# Reading a nanobody interface, edit by edit

The target is a coil containing protein, or possibly one domain of it, from an unclassified tailed phage of the class Caudoviricetes. The binder is a nanobody, numbered sequentially along its chain rather than by an antibody scheme.

Target sequence: MKIIEGRIVKPVPLEELKGGDVFLFENDYYMKTIGFVKDVGHLGVVNLETGDRFEMLRSEQVVPVEAELHIK

Starting nanobody: QVQLVESGGGSVQAGGSLRLSCAASGNIDSIYVVGWFRQAPGKEREGVAALFTGGGRTYYADSVKGRFTVSLDNAKNTVYLQMNSLKPEDTALYYCAAATVPILLFGRYPEYADYWGQGTQVTVSA

The predicted pose of the binder on its target:
Amino acid sequence: MKIIEGRIVKPVPLEELKGGDVFLFENDYYMKTIGFVKDVGHLGVVNLETGDRFEMLRSEQVVPVEAELHIK
Amino acid sequence: QVQLVESGGGSVQAGGSLRLSCAASGNIDSIYVVGWFRQAPGKEREGVAALFTGGGRTYYADSVKGRFTVSLDNAKNTVYLQMNSLKPEDTALYYCAAATVPILLFGRYPEYADYWGQGTQVTVSA
């Protein structure tokens, strides 16, 4: 029998995060943004790898991530 | 107002290739994402591929990854869908769609489309 220790990270609705919070969605890291969005019911996000900005449904399930920015 | 006109559909044998075109006209500066959807008889319309105009991000359904490629010719305001290694299950009416909001999951949810083309038939025989 193989035992795998792991943390079960429960997805939460995007609207539960604060601006600047980082989350994992479909293998990419995003940050929740504050500011203008065109569509009511959406929230802004930015892909942290590419800098691309998107809108997502406020109810979309995302995985919160503890993240640190390291400045050299 | 934006108009989308598809072309390039037809009949091919399995393993063949087709290139679909979606020519856009009108207030095209308002478009943030263009996608391809398809609908086979008796099935729901499903997303196939999408291209975001700002950063060039693409989306592909799992069933077409590695076989289909979406691209944009800015000079012609035309989005292409190159379809290679076609299979009978790719048979469907293919639609071009566009949105004025950069919705991350656009290519999966047709309800976010603001504009639709009339569709072009693709038929793949065994």

The site lies mostly on the target's strands, where Phe25, Tyr30, Phe54, Met56 and Leu57 offer hydrophobic surface among acidic residues such as Glu26, Asp28, Asp52 and Glu60. The nanobody meets it with its CDR2 and CDR3 loops.

All structures and binding effects here come from computation, not measurement. Each candidate is built on, and compared with, the best design so far, called the template.

## The acidic rim and the strands

Problem: Binder Tyr59, in CDR2, has no steady target contact. Is tyrosine 59 to arginine bad news for binding?

Solution: No, it is predicted to be good news, and the candidate becomes the template. Arg59 forms a salt bridge with target Glu26, probably gaining by bringing positive charge to an acidic edge.

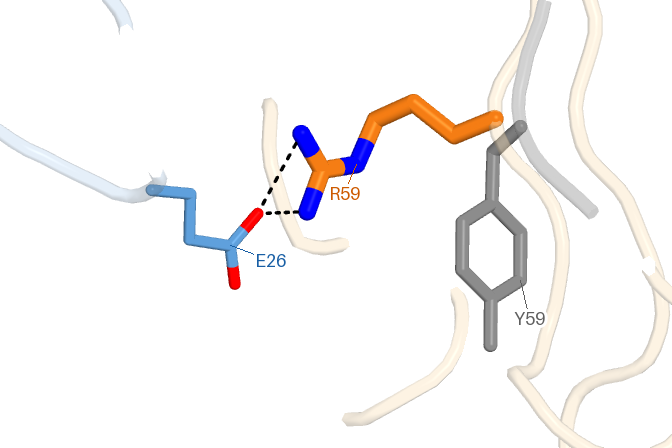
Tyrosine 59 to arginine beside target Glu26, with the old side chain gray, the new one orange and target residues blue. Only one of the repeated predictions is pictured each time, with dashes for its possible hydrogen bonds; the text follows the consensus of the predictions, so the two can differ.

Problem: In CDR3, Pro102 rests on target Phe54, Leu105 on Phe25 and Glu60, and Tyr109 on Leu57 while hydrogen-bonding to Glu60. How do you rate proline 102 to lysine, leucine 105 to glycine and tyrosine 109 to arginine?

Solution: Beneficial, the prediction says, and all three enter the template. Lys102 keeps its backbone hydrogen bond to target Glu55, adds a salt bridge to Asp52 and engages Arg53, while Gly105 and Arg109 only graze the target. The new charge pair may explain the gain, but no edit is isolated.

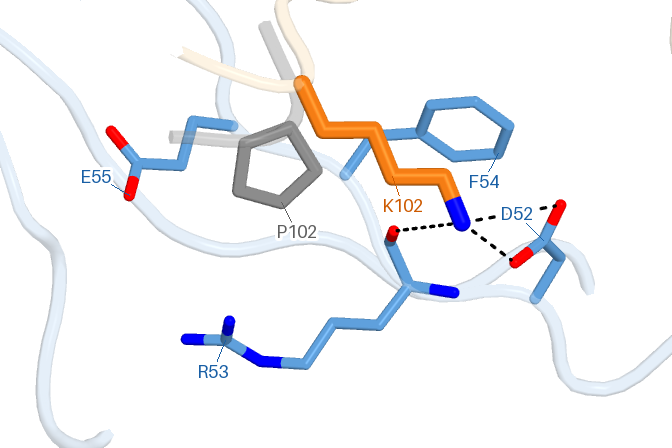
Proline 102 to lysine, with target Asp52, Arg53, Phe54 and Glu55.

Problem: Binder Leu104 nestles against target Phe25, Tyr30, Phe54 and Met56, Arg108 pairs with Glu26 and Glu60, and Arg109 brushes Leu57 and Glu60. Do leucine 104 to isoleucine, arginine 108 to histidine and arginine 109 to glutamate weaken binding?

Solution: Yes, greatly in the prediction, which finds no reliable binding position. Likely causes are a poorer hydrophobic fit and the loss of positive charge near target acids.

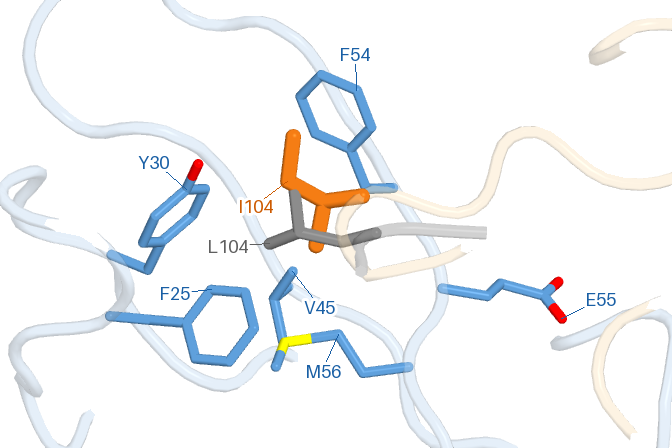
Leucine 104 to isoleucine among target Phe25, Tyr30, Phe54 and Met56.

## Around target Phe54 and Leu57

Problem: Binder Phe52 leans on target Phe54. Is phenylalanine 52 to tyrosine bad news?

Solution: No, modelled binding improves, and the template takes the edit. Tyr52 keeps the aromatic contact, and binder Arg57 replaces Arg59 in hydrogen-bonding to target Tyr30. The contacts do not show why the added hydroxyl helps.

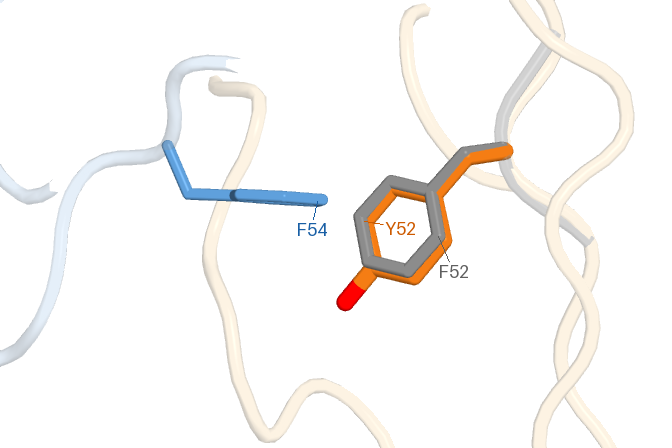
Phenylalanine 52 to tyrosine against target Phe54.

Problem: Binder Tyr52 touches target Phe54, Lys102 pairs with Asp52, and Arg108 with Glu26 and Glu60. How do you rate tyrosine 52 to valine, lysine 102 to isoleucine and arginine 108 to valine?

Solution: Very harmful, by prediction. No convincing complex emerges, plausibly because branched hydrophobic side chains can replace neither the ring nor the salt bridges.

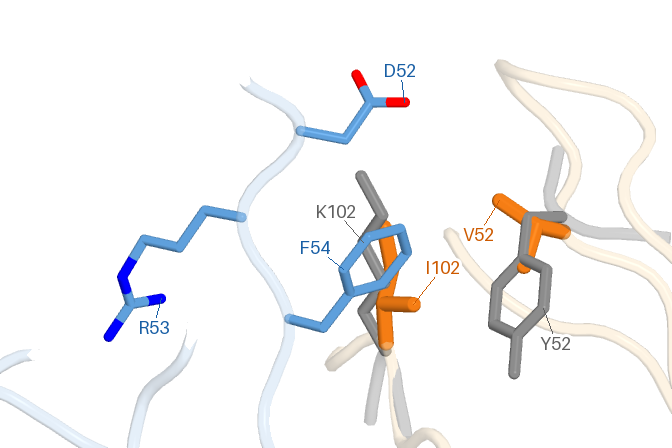
Lysine 102 to isoleucine and tyrosine 52 to valine, near target Asp52, Arg53 and Phe54.

Problem: Binder Lys102 and Arg108 hold target acids, while Leu104 fills the hydrophobic patch around Phe25. Do lysine 102 to glutamine, leucine 104 to isoleucine and arginine 108 to serine weaken binding?

Solution: Yes, computed binding falls sharply, leaving the binder's placement uncertain. Glutamine and serine are polar but uncharged, and isoleucine branches closer to the backbone than leucine; any of these could matter.

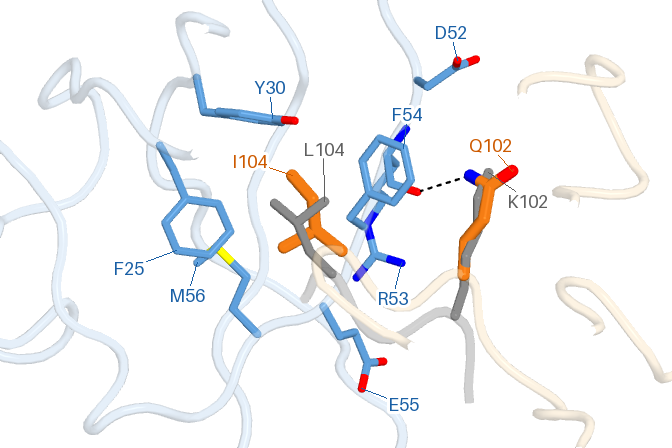
Leucine 104 to isoleucine and lysine 102 to glutamine, with target Phe25, Tyr30, Asp52 and Phe54.

Problem: Binder Tyr32, in CDR1, makes no steady contact. Arg109 and Tyr112 lie on target Leu57, and Tyr112 hydrogen-bonds to Glu60. Are tyrosine 32 to tryptophan, arginine 109 to isoleucine and tyrosine 112 to glutamine bad news?

Solution: Yes, very bad news in the model. Trp32 and Gln112 find no lasting partner, Ile109 skims target Leu57, and Arg108 loses target Phe25 and Glu26. This edge of CDR3 appears to loosen.

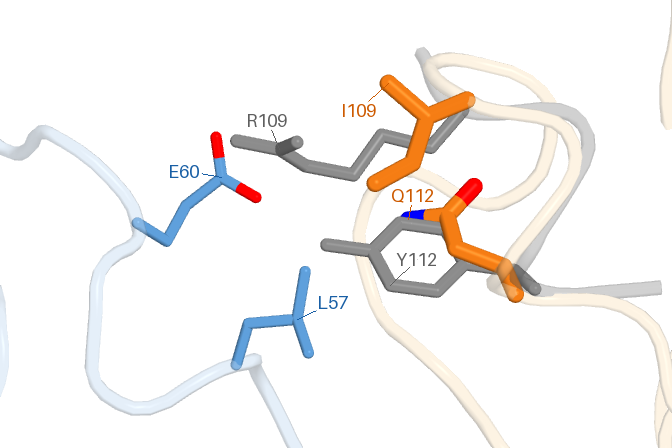
Tyrosine 112 to glutamine and arginine 109 to isoleucine, by target Leu57 and Glu60.

Problem: Binder Tyr52 sits against target Phe54. How do you rate tyrosine 52 to lysine on its own?

Solution: Severely harmful, as computed, with no dependable docking. Even on this acidic target, a flexible cation seems a poor substitute for a ring against phenylalanine.

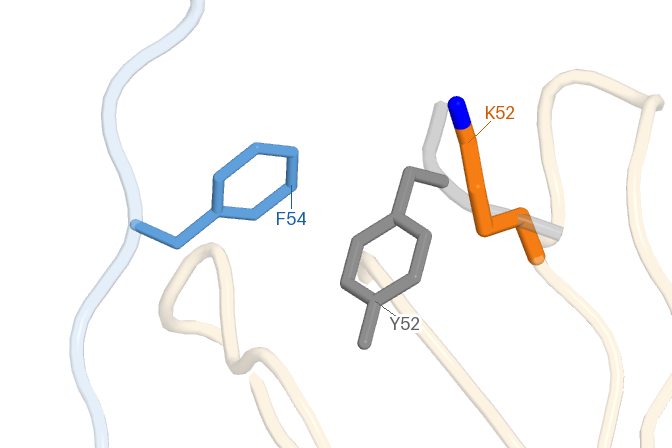
Tyrosine 52 to lysine beside target Phe54.

## CDR2 and target Asp52

Problem: Binder Val34 and Gly55 have no steady contacts, while Arg57 pairs with target Asp28, hydrogen-bonds to Tyr30 and touches Phe54. Do valine 34 to methionine, glycine 55 to histidine and arginine 57 to leucine weaken binding?

Solution: No, they are predicted to strengthen it, making this the template. His55 settles on target Thr50 and Asp52, its backbone hydrogen-bonding to the latter. Binder Leu57 stays on target Phe54, and Met34 makes no steady contact. Binder Arg59 already pairs with target Asp28 and now takes over Tyr30, which may make Arg57 dispensable. Credit cannot be divided among the edits.

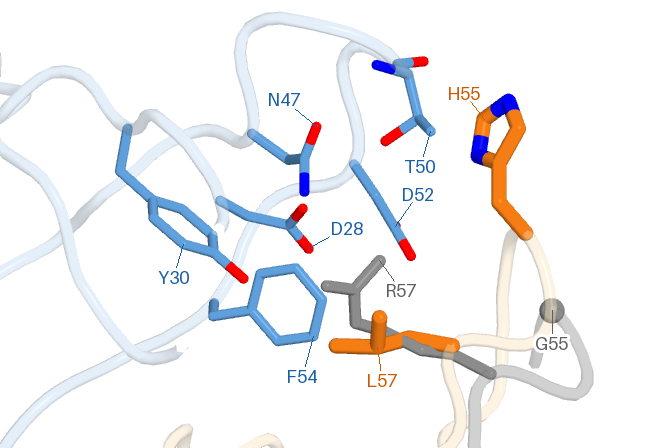
Arginine 57 to leucine and glycine 55 to histidine, with target Asp28, Tyr30, Thr50, Asp52 and Phe54.

Problem: Binder Tyr52 meets target Phe54, the Thr100 backbone bonds to Lys38, and Lys102 pairs with Asp52. Are tyrosine 52 to leucine, threonine 100 to valine and lysine 102 to tyrosine bad news?

Solution: Yes, predicted binding is far worse, and no trustworthy arrangement appears. Losing both the ring at 52 and the charge at 102 is the likely cause.

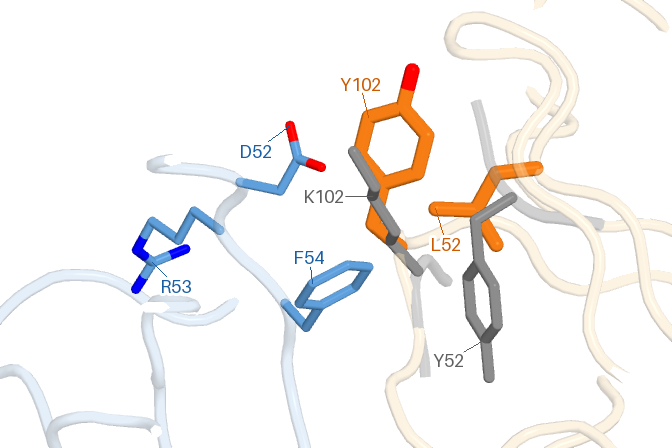
Lysine 102 to tyrosine and tyrosine 52 to leucine, near target Asp52, Arg53 and Phe54.

Problem: Binder Gly54 grazes target Asp52, binder Leu57 touches Phe54, and Ile103 lies on His42 and Met56. How do you rate glycine 54 to tyrosine, leucine 57 to isoleucine and isoleucine 103 to glutamate?

Solution: Strongly harmful, the model suggests. Tyr54 finds no partner, Ile57 shifts to target Asp52, and His55 loses its contacts. Glu103 hydrogen-bonds to target His42 but leaves Met56. Both a disturbed CDR2 and lost hydrophobic contact may contribute.

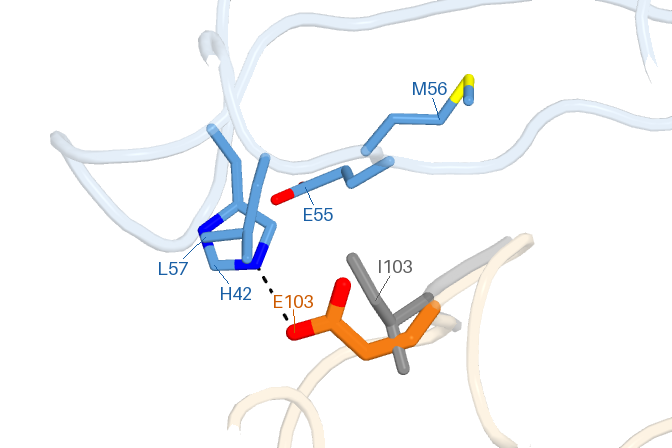
Isoleucine 103 to glutamate, with target His42, Glu55, Met56 and Leu57.

## CDR3 and the hydrophobic patch

Problem: The binder's Thr100 backbone bonds to target Lys38, Leu104 fills the hydrophobic patch, and Tyr112 contacts Leu57 and Glu60. Do threonine 100 to arginine, leucine 104 to glycine and tyrosine 112 to isoleucine weaken binding?

Solution: Yes, a large loss is expected. Arg100 and Gly104 keep their backbone hydrogen bonds, but glycine vacates the patch and Ile112 hardly reaches target Leu57. Backbone pairing alone seems insufficient.

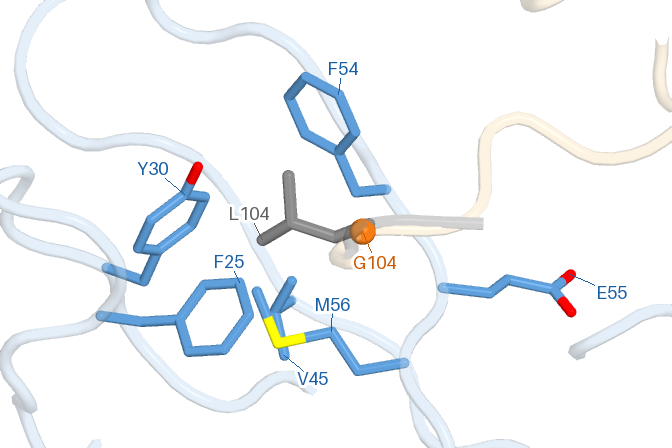
Leucine 104 to glycine among target Phe25, Tyr30, Phe54 and Met56.

Problem: Binder His55 touches target Thr50 and Asp52, Leu104 occupies the patch, and Arg108 bridges Glu26 and Glu60. Are histidine 55 to lysine, leucine 104 to phenylalanine and arginine 108 to lysine bad news?

Solution: Yes, the computed result is much worse, with no credible bound structure. Phenylalanine may crowd the patch, and lysine may not span both acids as arginine does.

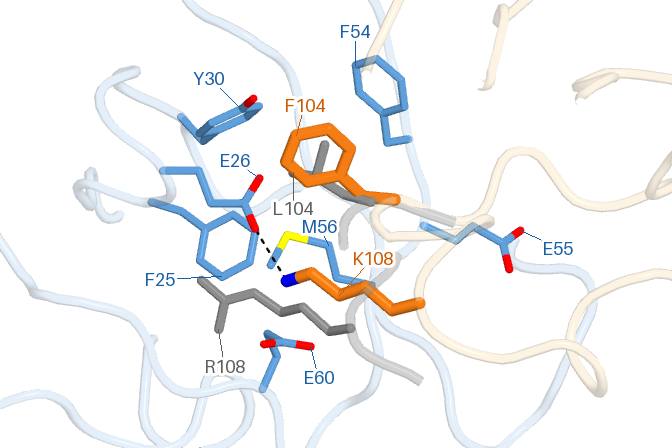
Leucine 104 to phenylalanine and arginine 108 to lysine, with target Phe25, Glu26, Tyr30, Phe54 and Glu60.

Problem: Binder Ile103 rests on target His42 and Met56. How do you rate isoleucine 103 to serine?

Solution: Highly harmful, according to the prediction. Ser103 hydrogen-bonds to target His42 but abandons Met56, and binder Arg59 loses target Asp28 and Tyr30. As with glutamate, a polar bond apparently cannot replace hydrophobic packing here.

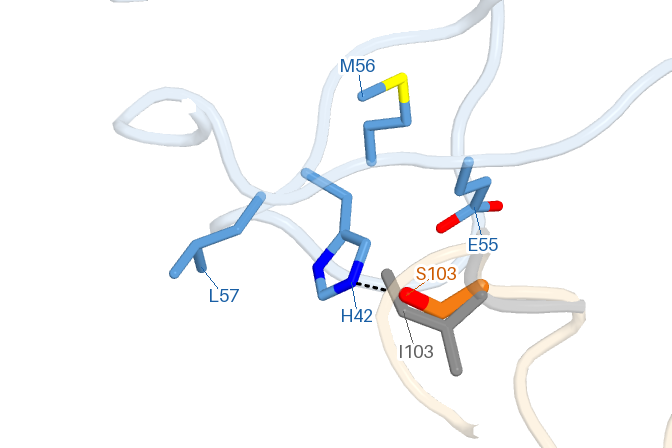
Isoleucine 103 to serine, near target His42 and Met56.

Problem: Binder Tyr32 brushes target Lys38, Leu104 contacts Phe25, Tyr30, Phe54 and Met56, and Arg108 holds Glu26 and Glu60. Do tyrosine 32 to glutamine, leucine 104 to methionine and arginine 108 to valine weaken binding?

Solution: Yes, modelled binding drops steeply. Met104 keeps most of the patch but misses target Tyr30, while Gln32 and Val108 make no steady contact. The missing salt bridges are a plausible cause, though not an isolated one.

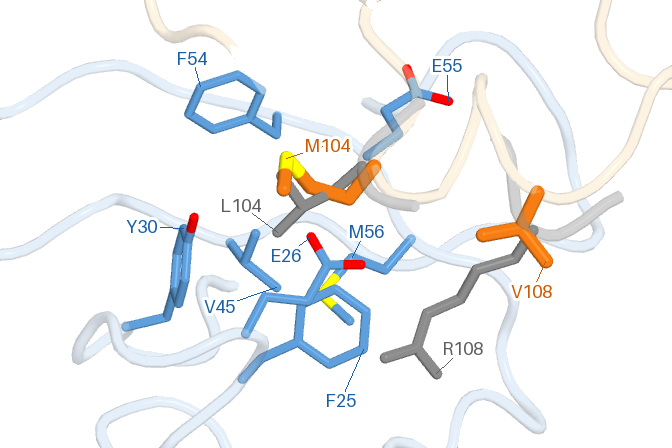
Leucine 104 to methionine and arginine 108 to valine, with target Phe25, Glu26, Tyr30, Phe54 and Met56.

## The flanks of the site

Problem: Binder Tyr52 touches target Phe54, Arg59 engages Glu26, Asp28 and Tyr30, and Val101 lies on Lys38 and Glu55. Are tyrosine 52 to leucine, arginine 59 to histidine and valine 101 to phenylalanine bad news?

Solution: Yes, the prediction is far poorer and cannot place the binder with confidence. Shorter, mostly neutral histidine probably cannot sustain the salt bridges, and position 52 again lacks its ring.

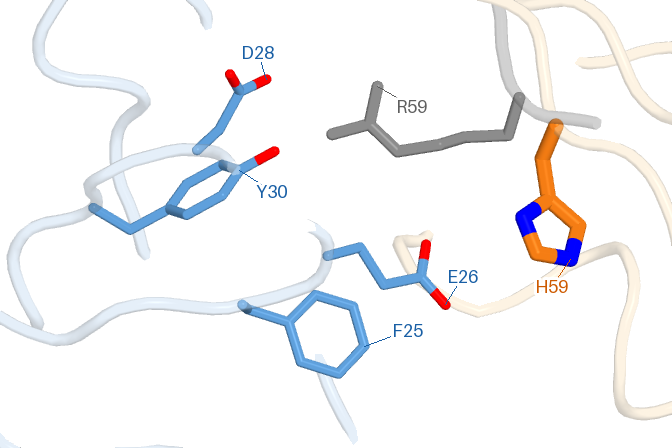
Arginine 59 to histidine, with target Phe25, Glu26, Asp28 and Tyr30.

Problem: Binder Tyr52 contacts target Phe54, the Thr100 backbone bonds to Lys38, and Tyr112 meets Leu57 and Glu60. How do you rate tyrosine 52 to serine, threonine 100 to lysine and tyrosine 112 to leucine?

Solution: Very harmful, in computed terms. Ser52 and Lys100 scarcely reach the target, and Leu112 keeps target Leu57 but cannot hydrogen-bond to Glu60. Losing the tyrosines likely matters, as may placing lysine near target Lys38.

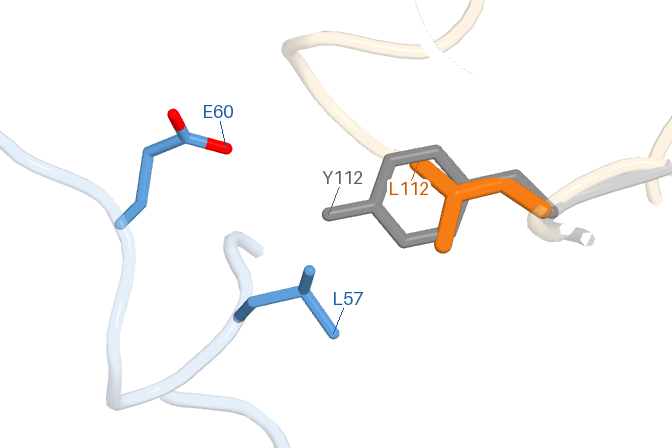
Tyrosine 112 to leucine, by target Leu57 and Glu60.

## The assembled interface

The best design is the template carrying Met34, Tyr52, His55, Leu57, Arg59, Lys102, Gly105 and Arg109. It is predicted to bind far better than the starting nanobody, with a confidently modelled interface.

Final nanobody: QVQLVESGGGSVQAGGSLRLSCAASGNIDSIYVMGWFRQAPGKEREGVAALYTGHGLTRYADSVKGRFTVSLDNAKNTVYLQMNSLKPEDTALYYCAAATVKILGFGRRPEYADYWGQGTQVTVSA

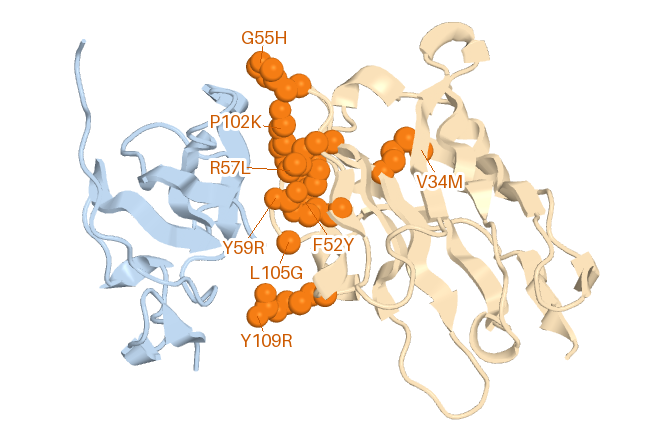
The whole final complex, with the target pale blue, the binder pale orange and side chains that differ from the start as orange spheres.

## What this target wants

The predictions favor a hydrophobic center: binder Leu104 against target Phe25, Tyr30, Phe54 and Met56, Ile103 on His42 and Met56, and an aromatic ring at binder position 52, preferably tyrosine, on target Phe54. The backbones of binder residues 102 and 104 pair with target Glu55.

Around that center, they favor long, positive side chains facing target acids: Arg59 for Glu26 and Asp28, Lys102 for Asp52, and Arg108 for Glu26 and Glu60. Binder His55, on target Thr50 and Asp52, and Tyr112, on Leu57 and Glu60, cover the edges.

The clearest things to avoid are lysine at binder position 52 and serine at 103, each predicted to be very costly alone. Candidates that replace Leu104, Tyr112 or those three charged residues also fare much worse, though always alongside other edits, so their individual importance remains an inference.